# Editing a minibinder against acyl carrier protein

The target is acyl carrier protein from Actinomycetes.

Target sequence: MAVEVSADQVRDAVKAYLGRFLDDMDGMEDVDLISGGLLDSLVAVQLIDFIQNRFGVTVDDEDLEIANFDSVNRVVAFVERKRGRA

Starting binder: SESALEIFREGASKFDDPEAREIFVRLIEAFYGNDLDALEEVMAEFRKISIEDRARIFKEALEEVEKIDDSPKARRAARLLRFAGLIFLKQLQ

Structure prediction before any mutation:
């Protein structure tokens, strides 16, 4: 299916997923999730798996850096970069 | 399939605490099988154990996954476990 997902749709999906682990994601798009201690290591790995399956992107060894996933907006930027929308 | 489970069980024998042993096996199985639901379930138990046991579980899990042959599943599990360990160490500071 050739449905293109917008950056806003990526952001909404990431926030909805993280809502399983955090109480309120409103206004928290730039909050440091991992380095700020909000997500532990296992939830962070779940986020990576979610991103790969939900958006069809591949997280390579070189991509496994905290900075790529340390906020909702960083995750959105990462997904956009892997989709070639840089 | 049977050899991967035997390797995981052998690694689990290194834990004297039955609860830590069970969490180790469940964690490895979730990573190796790419099973998000299983991972979510084990996370609740993983958070209840000591920091020392959590560090041991990451270390042992990585060692056991690296013993499995060079399959795409084993490489994926090893990459994610290594990243999880990096995050864990970062958050101790």
């Amino acid at each position: 299916m050739a449905v293109e997902v917008s950056a806003d749709q990526v952001r909404d999906a990431v926030k909805a997923y993280l809502g399983r682990f955090l109480d309120d994601m409103d206004g928290m798009e730039d909050v440091d999730l991992i380095s700020g201690g909000l997500l532990d290591s296992l939830v962070a790995v779940q986020l990576i798996d979610f991103i790969q399956n939900r958006f069809g992107v591949t997280v390579d060894d070189e991509d496994l850096e905290i900075a790529n996933f340390d906020s909702v907006n960083r995750v959105v930027a990462f997904v956009e970069r892997k989709r070639g929308r840089a | 399939s049977e050899s991967a489970l035997e390797i995981f069980r052998e690694g689990a024998s290194k834990f004297d605490d039955p609860e830590a042993r069970e969490i180790f096996v469940r964690l490895i199985e979730a990573f190796y099988g790419n099973d998000l639901d299983a991972l979510e379930e084990v996370m609740a138990e993983f958070r209840k154990i000591s920091i020392e046991d959590r560090a041991r579980i990451f270390k042992e899990a990585l060692e056991e996954v690296e013993k499995i042959d060079d399959s795409p599943k084993a490489r994926r599990a090893a990459r994610l476990l290594r990243f999880a360990g990096l995050i864990f160490l970062k958050q101790l500071q």

All structures and binding outcomes here are computed rather than measured.

## Helices 3 and 5

Q: What is the predicted effect of p.Leu39Ile and p.Phe88Leu on the starting binder, the initial template?

A: Reduced binding. On helix 3, Leu39 rests against target Gln46, whereas isoleucine, which branches nearer the backbone, meets target Leu42 instead. Position 88 on helix 5 grazes target Ser41 either way. The trial does not separate the edits.

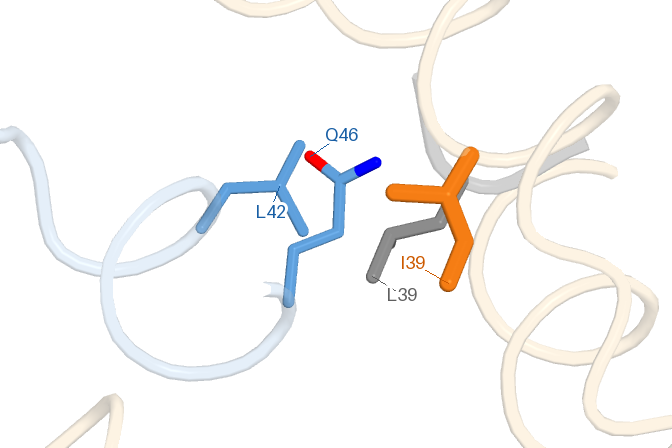
The p.Leu39Ile edit, with the old side chain gray, the new one orange, and target Leu42 and Gln46 blue. Each close-up shows one of several predicted models, with close polar atoms joined by dashes; only those that persist from model to model count as bonds in the text.

Q: Would p.Arg79Val with p.Ala84Gln, both on helix 5, bind any differently from the template?

A: Yes, far more weakly in the prediction. Valine cannot keep Arg79's salt bridge to target Asp61, and glutamine adds bulk where Ala84 skims target Ser41 and Val45. Either could matter, but the variant has no reliable placement.

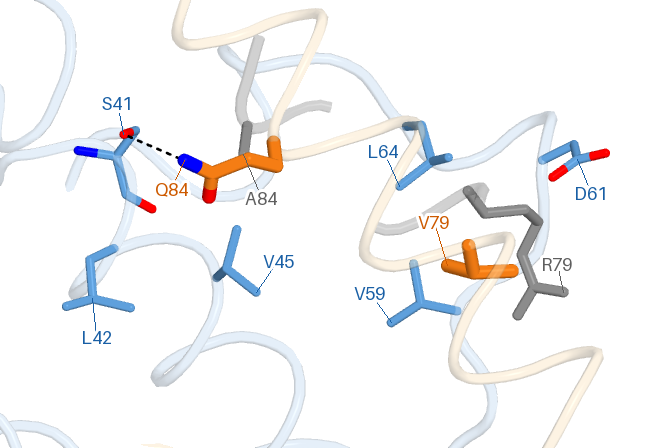
The p.Arg79Val and p.Ala84Gln edits near target Ser41, Val45 and Asp61.

Q: Do p.Leu39Thr and p.Ala84Ile strengthen or weaken the complex?

A: They are predicted to weaken it. Threonine offers less nonpolar surface where Leu39 meets target Gln46, and isoleucine may crowd target Ser41 and Val45. The modelled arrangement is too uncertain to confirm either idea.

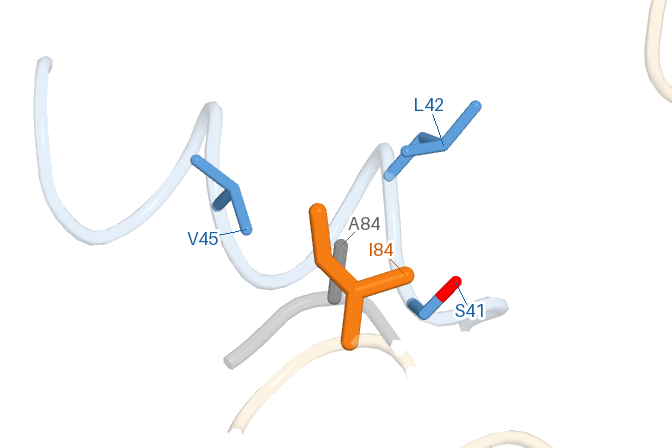
The p.Ala84Ile edit beside target Ser41, Leu42 and Val45.

## Helices 2 and 3, facing target Asp40 to Asp49

Q: What follows from p.Ile28Leu on helix 2 with p.Met43Arg on helix 3?

A: Greatly enhanced predicted binding, and both edits enter the template. Met43 lies against target Phe21, Leu42, Val43 and Gln46. Arg43 keeps the Leu42 and Val43 contacts and forms a salt bridge with target Asp40, while binder Arg47 loses its own bridge to that residue.

Arginine plausibly suits this spot because its long stem covers nonpolar surface while its charged tip reaches the acid. Position 28 has no lasting target contact before or after, though it could contribute through the binder's fold.

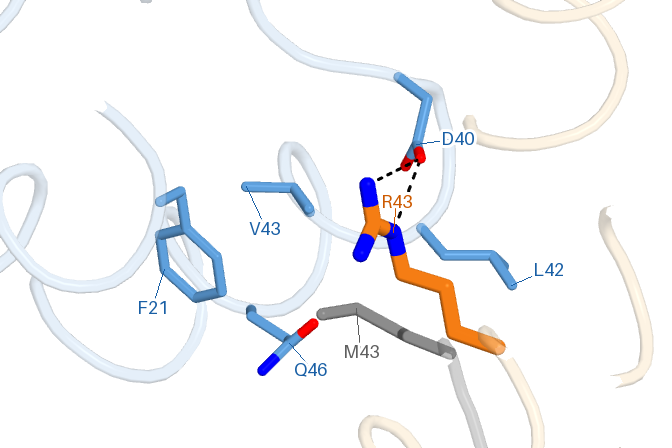
The p.Met43Arg edit among target Phe21, Asp40, Leu42, Val43 and Gln46.

Q: Would p.Phe31Tyr on helix 2 change how the template binds?

A: Yes, computed binding is much weaker. Both rings sit against target Leu42 and Val45, so the contacts do not explain the loss. Burying tyrosine's hydroxyl in nonpolar surroundings may be costly.

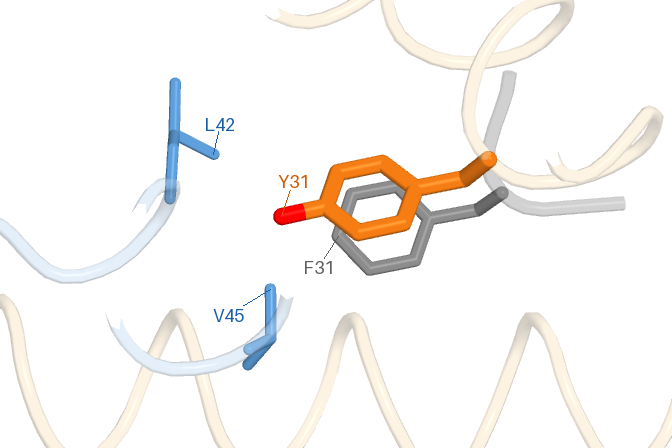
The p.Phe31Tyr edit with target Leu42 and Val45.

Q: Does p.Leu36Gln on helix 3 tighten or loosen the complex?

A: It tightens the modelled complex and is kept. Both side chains lie against target Asp49, with no new hydrogen bond evident. A polar amide is probably a better neighbour for that charged group than leucine's hydrocarbon.

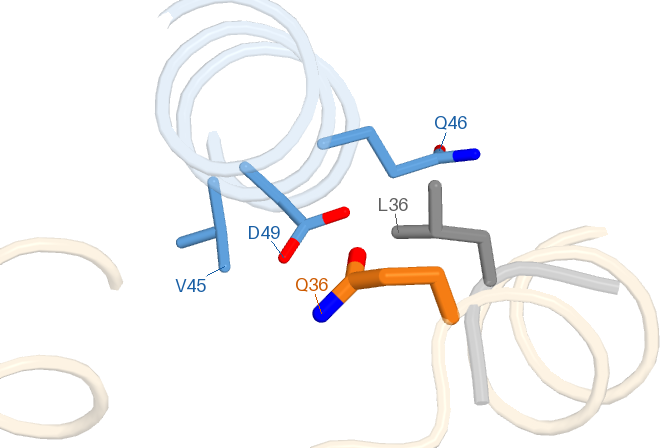
The p.Leu36Gln edit near target Val45, Gln46 and Asp49.

## Helix 5 and the surface around target Ser41

Q: How do p.Glu40Ser on helix 3 and p.Ile87Phe on helix 5 affect binding?

A: Predicted binding falls sharply. Binder position 40 trades a salt bridge with target Arg20 for a hydrogen bond to target Gln46. Phe87 retains isoleucine's contacts with target Ile34, Ser41 and Ile66 and adds Ala44, while the backbone of binder Ala84 gains a hydrogen bond to Ser41. The lost charge pair or the ring's bulk may outweigh these gains.

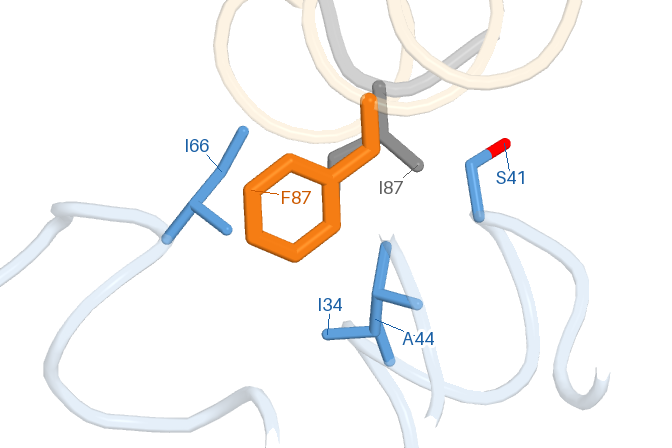
The p.Ile87Phe edit among target Ile34, Ser41, Ala44 and Ile66.

Q: Would the template bind differently with p.Ile87Leu and p.Phe88Tyr?

A: Yes, it is expected to bind far more weakly. Leu87 keeps target Ser41 and Ile66 but loses Ile34, while position 88 still only brushes Ser41. Gains elsewhere, including binder Arg43 against target Phe21, do not compensate. Isoleucine's shape may matter, although the tyrosine could also be responsible.

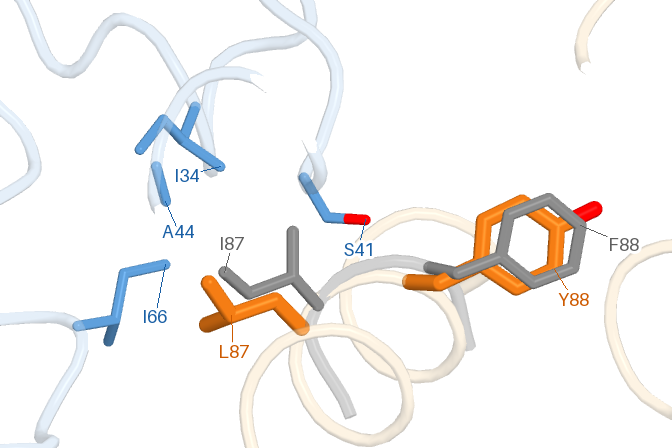
The p.Ile87Leu and p.Phe88Tyr edits with target Ile34, Ser41 and Ile66.

Q: Do p.Arg79Asn and p.Lys90Leu on helix 5 strengthen or weaken the complex?

A: They strengthen it in the prediction, and both are carried forward. Asn79 hydrogen-bonds to target Asp61 in place of the old salt bridge. Binder Arg76 now pairs with Asp61 and bonds to the backbone of target Val59. Position 90 shifts from target Ile66 to Ser35, and binder Ala84 settles against target Ser41. The richer polar network may help, but neither edit is tested alone.

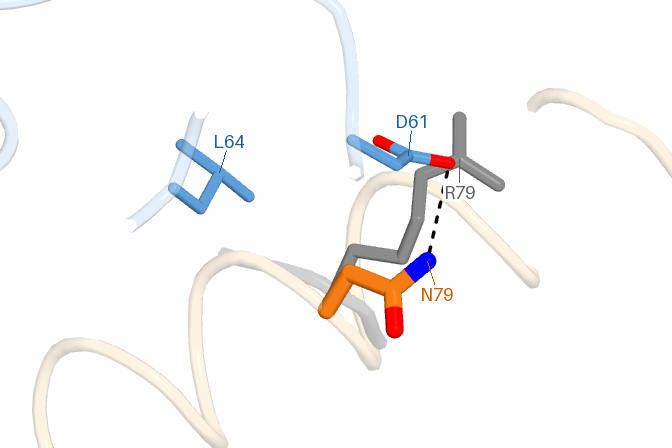
The p.Arg79Asn edit beside target Asp61 and Leu64.

Q: What is the binding consequence of p.Phe88Trp?

A: Greatly reduced predicted binding. Either ring only grazes target Ser41, so local contacts explain little. Farther away, binder Glu40 exchanges its salt bridge with target Arg20 for a hydrogen bond to Gln46, suggesting that the edit shifts how the binder sits.

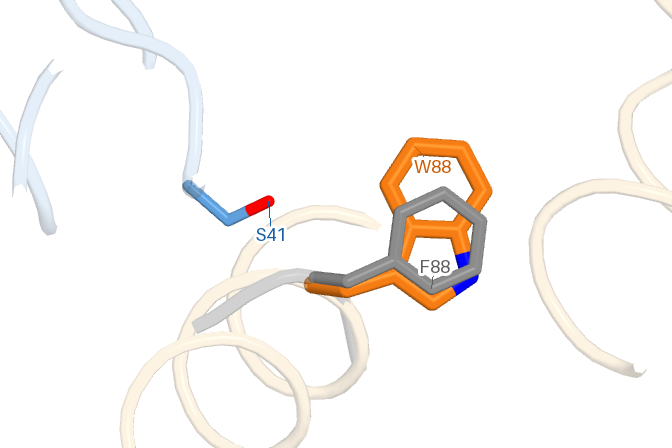
The p.Phe88Trp edit near target Ser41.

## The centre of the interface and its polar rim

Q: Would p.Leu27Phe on helix 2, together with p.Glu40Phe, alter binding?

A: Yes, modelled binding is far weaker. Leu27 rests on target Leu42, whereas Phe27 merely skims Ser41. Phe40 loses the salt bridge to target Arg20 and finds no steady partner. Binder Leu39 also leaves target Leu42 and Val45, so the disturbance appears to spread beyond the edited sites.

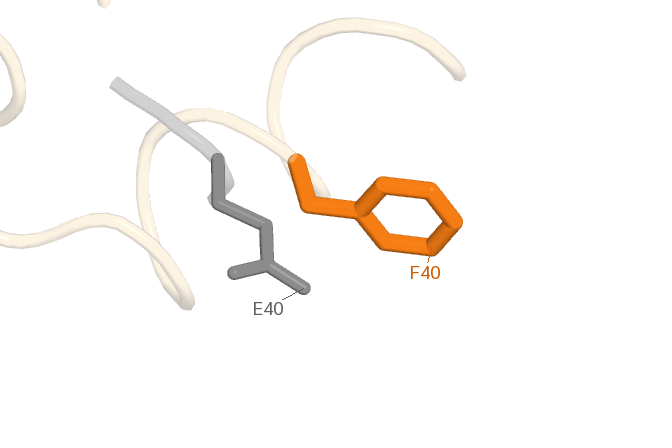
The p.Glu40Phe edit, with the old binder overlaid on the new pose and no target residue near enough to draw.

Q: Does p.Ile87Met make the complex stronger or weaker?

A: Much weaker, by prediction. Ile87 fits against target Ile34, Ser41 and Ile66, and flexible methionine may fill that space less well than a compact, branched side chain. No dependable arrangement emerges to show the new contacts.

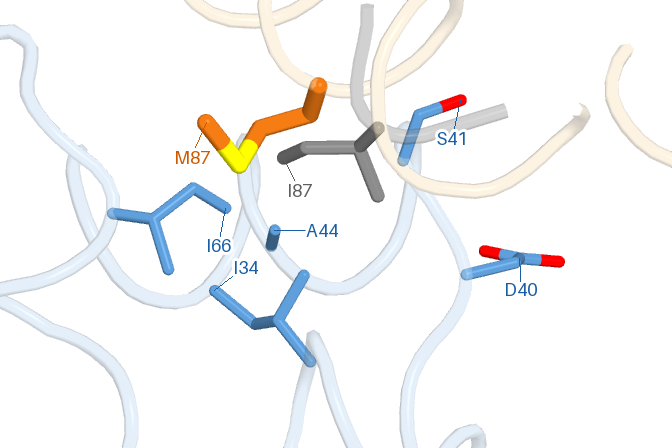
The p.Ile87Met edit among target Ile34, Ser41 and Ile66.

Q: What do p.Arg43Phe and p.Ala84Leu do to binding?

A: They greatly reduce predicted binding. Phenylalanine cannot reproduce Arg43's salt bridge to target Asp40, and leucine may be too large where Ala84 meets target Ser41. Both explanations are inferences, since the variant's position on the target is unresolved.

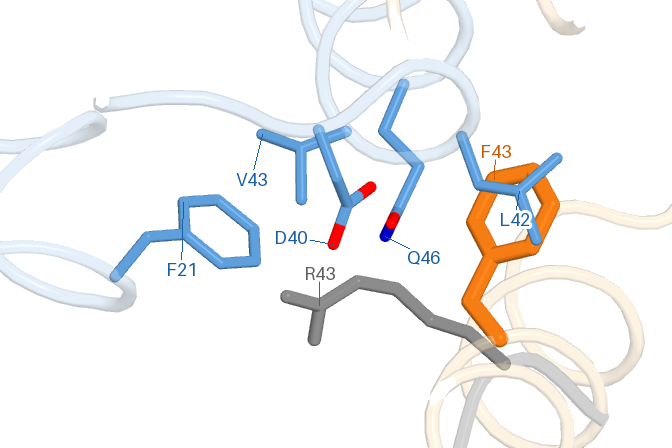
The p.Arg43Phe edit, overlaid on the template's pose, near target Asp40, Leu42 and Val43.

Q: Would p.Arg76Glu with p.Phe88Tyr, both on helix 5, bind differently?

A: Yes, far more weakly as computed, and without a trustworthy placement. Arg76 bonds to target Gln52, Asp61 and the Val59 backbone, whereas glutamate would probably repel Asp61. Still, p.Phe88Tyr, near target Ser41, also features in an earlier losing trial and may share the blame.

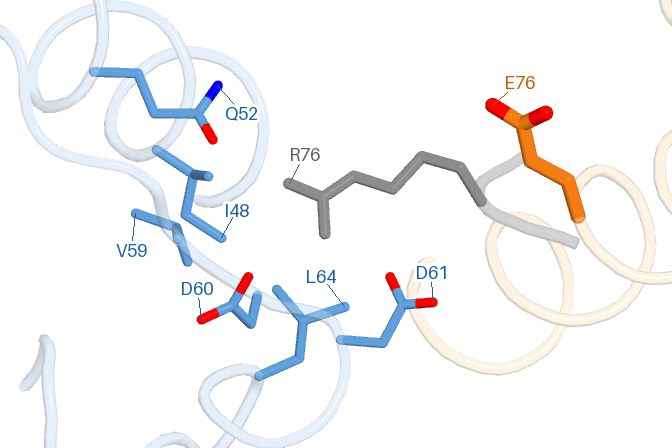
The p.Arg76Glu edit, overlaid on the template's pose, near target Gln52, Val59 and Asp61.

Q: Does p.Asn34Ile, in the binder's loop between helices 2 and 3, strengthen or weaken the complex?

A: It greatly weakens the predicted complex. Asn34 just reaches target Asp49, while isoleucine makes no lasting contact. Binder Gln36 also loses Asp49, and binder Leu39 loses target Val45. Asparagine may support a turn that positions helix 3.

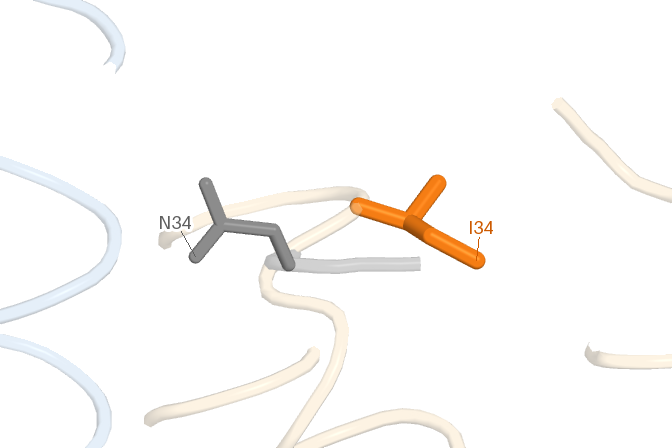
The p.Asn34Ile edit, with the old binder overlaid on the new pose and no target residue within drawing range.

Q: How does binding respond to p.Leu39Phe with p.Arg76Lys?

A: It drops steeply in the model. Leu39 spans target Leu42, Val45 and Gln46, whereas Phe39 meets Asp40 and Leu42. Lys76 keeps the positive charge but only brushes target Thr58 through Asp61, losing arginine's bonds. Charge alone may be insufficient here, though the trial cannot separate that from the ring's effect.

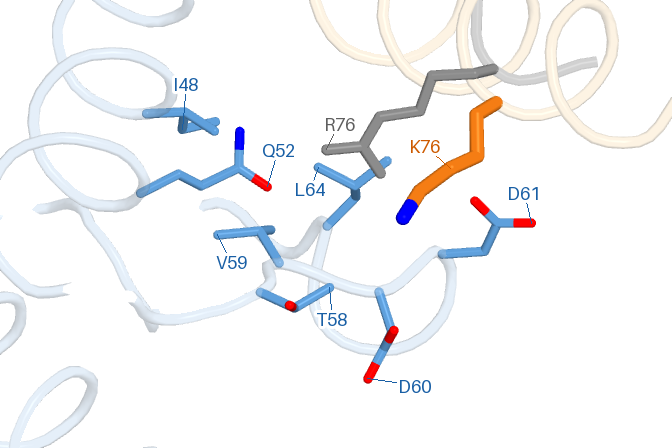
The p.Arg76Lys edit with target Gln52 and Thr58 through Asp61.

## Helix 5, facing target Ile34 and Ile66

Q: Would p.Gln91Val leave the template binding any differently?

A: Yes, expected binding is much weaker. Gln91 hydrogen-bonds to the backbone of target Ile34 and Leu39. Valine touches Ile34, but its short, nonpolar side chain cannot make those bonds, which likely explains the drop. Binder Ala84 also loses its packing against target Ser41.

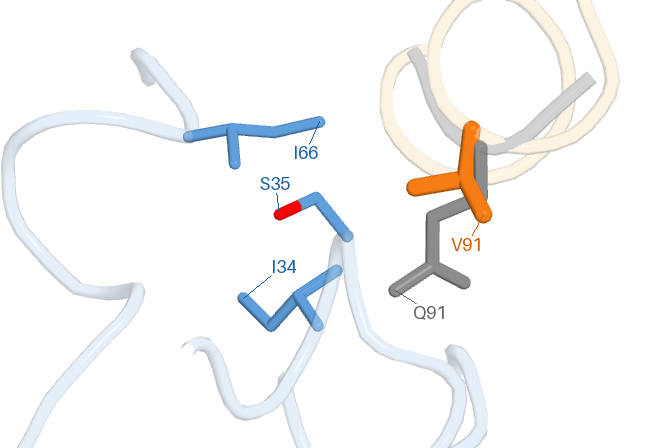
The p.Gln91Val edit, with the old binder overlaid on the new pose, near target Ile34, Ser35 and Ile66.

Q: Does p.Phe83Val tighten or loosen the complex?

A: It is predicted to loosen it greatly. Phe83 spreads across target Ile48, Leu64, Glu65 and Ile66. Valine is probably too small to cover this patch, although the variant cannot be placed with confidence.

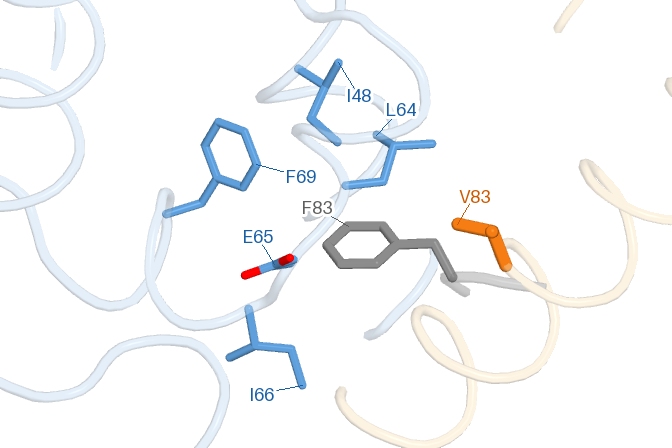
The p.Phe83Val edit, overlaid on the template's pose, among target Ile48, Leu64, Glu65 and Ile66.

## The whole interface

The best design carries p.Ile28Leu, p.Leu36Gln, p.Met43Arg, p.Arg79Asn and p.Lys90Leu. It is predicted to bind far better than the starting binder, with a confidently modelled interface.

Final binder: SESALEIFREGASKFDDPEAREIFVRLLEAFYGNDQDALEEVRAEFRKISIEDRARIFKEALEEVEKIDDSPKARRAANLLRFAGLIFLLQLQ

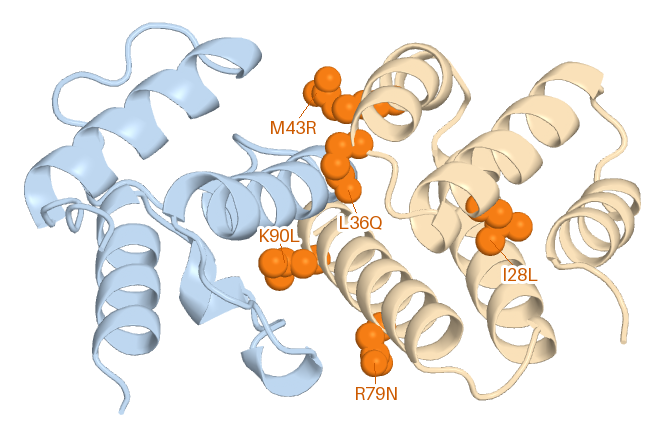
The final complex, with the target pale blue, the binder pale orange, and side chains that differ from the start as orange spheres.

Q: What does this target want from a binder?

A: The predictions favor closely fitted nonpolar side chains in two places. Binder Leu27, Phe31, Leu39, Phe46 and Phe58 gather around target Leu42. On helix 5, the broad ring of Phe83 and the branched Ile87 both meet target Ile66, while small Ala84 leaves room for target Ser41.

Around these, they favor matched polar partners: Arg43 for target Asp40, Glu40 for target Arg20, Gln36 beside target Asp49, Arg76 and Asn79 for target Asp61, and Gln91 for the target backbone. Among these polar choices, only Gln36 and Gln91 are supported by single edits.

They disfavor a hydroxyl on binder Phe31, valine at 83 or 91, and methionine at 87. Every trial that enlarges Ala84 or replaces Leu39, Glu40 or Arg76 also fares worse, though always alongside another edit. Even binder Asn34 and Phe88, which scarcely reach the target, look best left alone.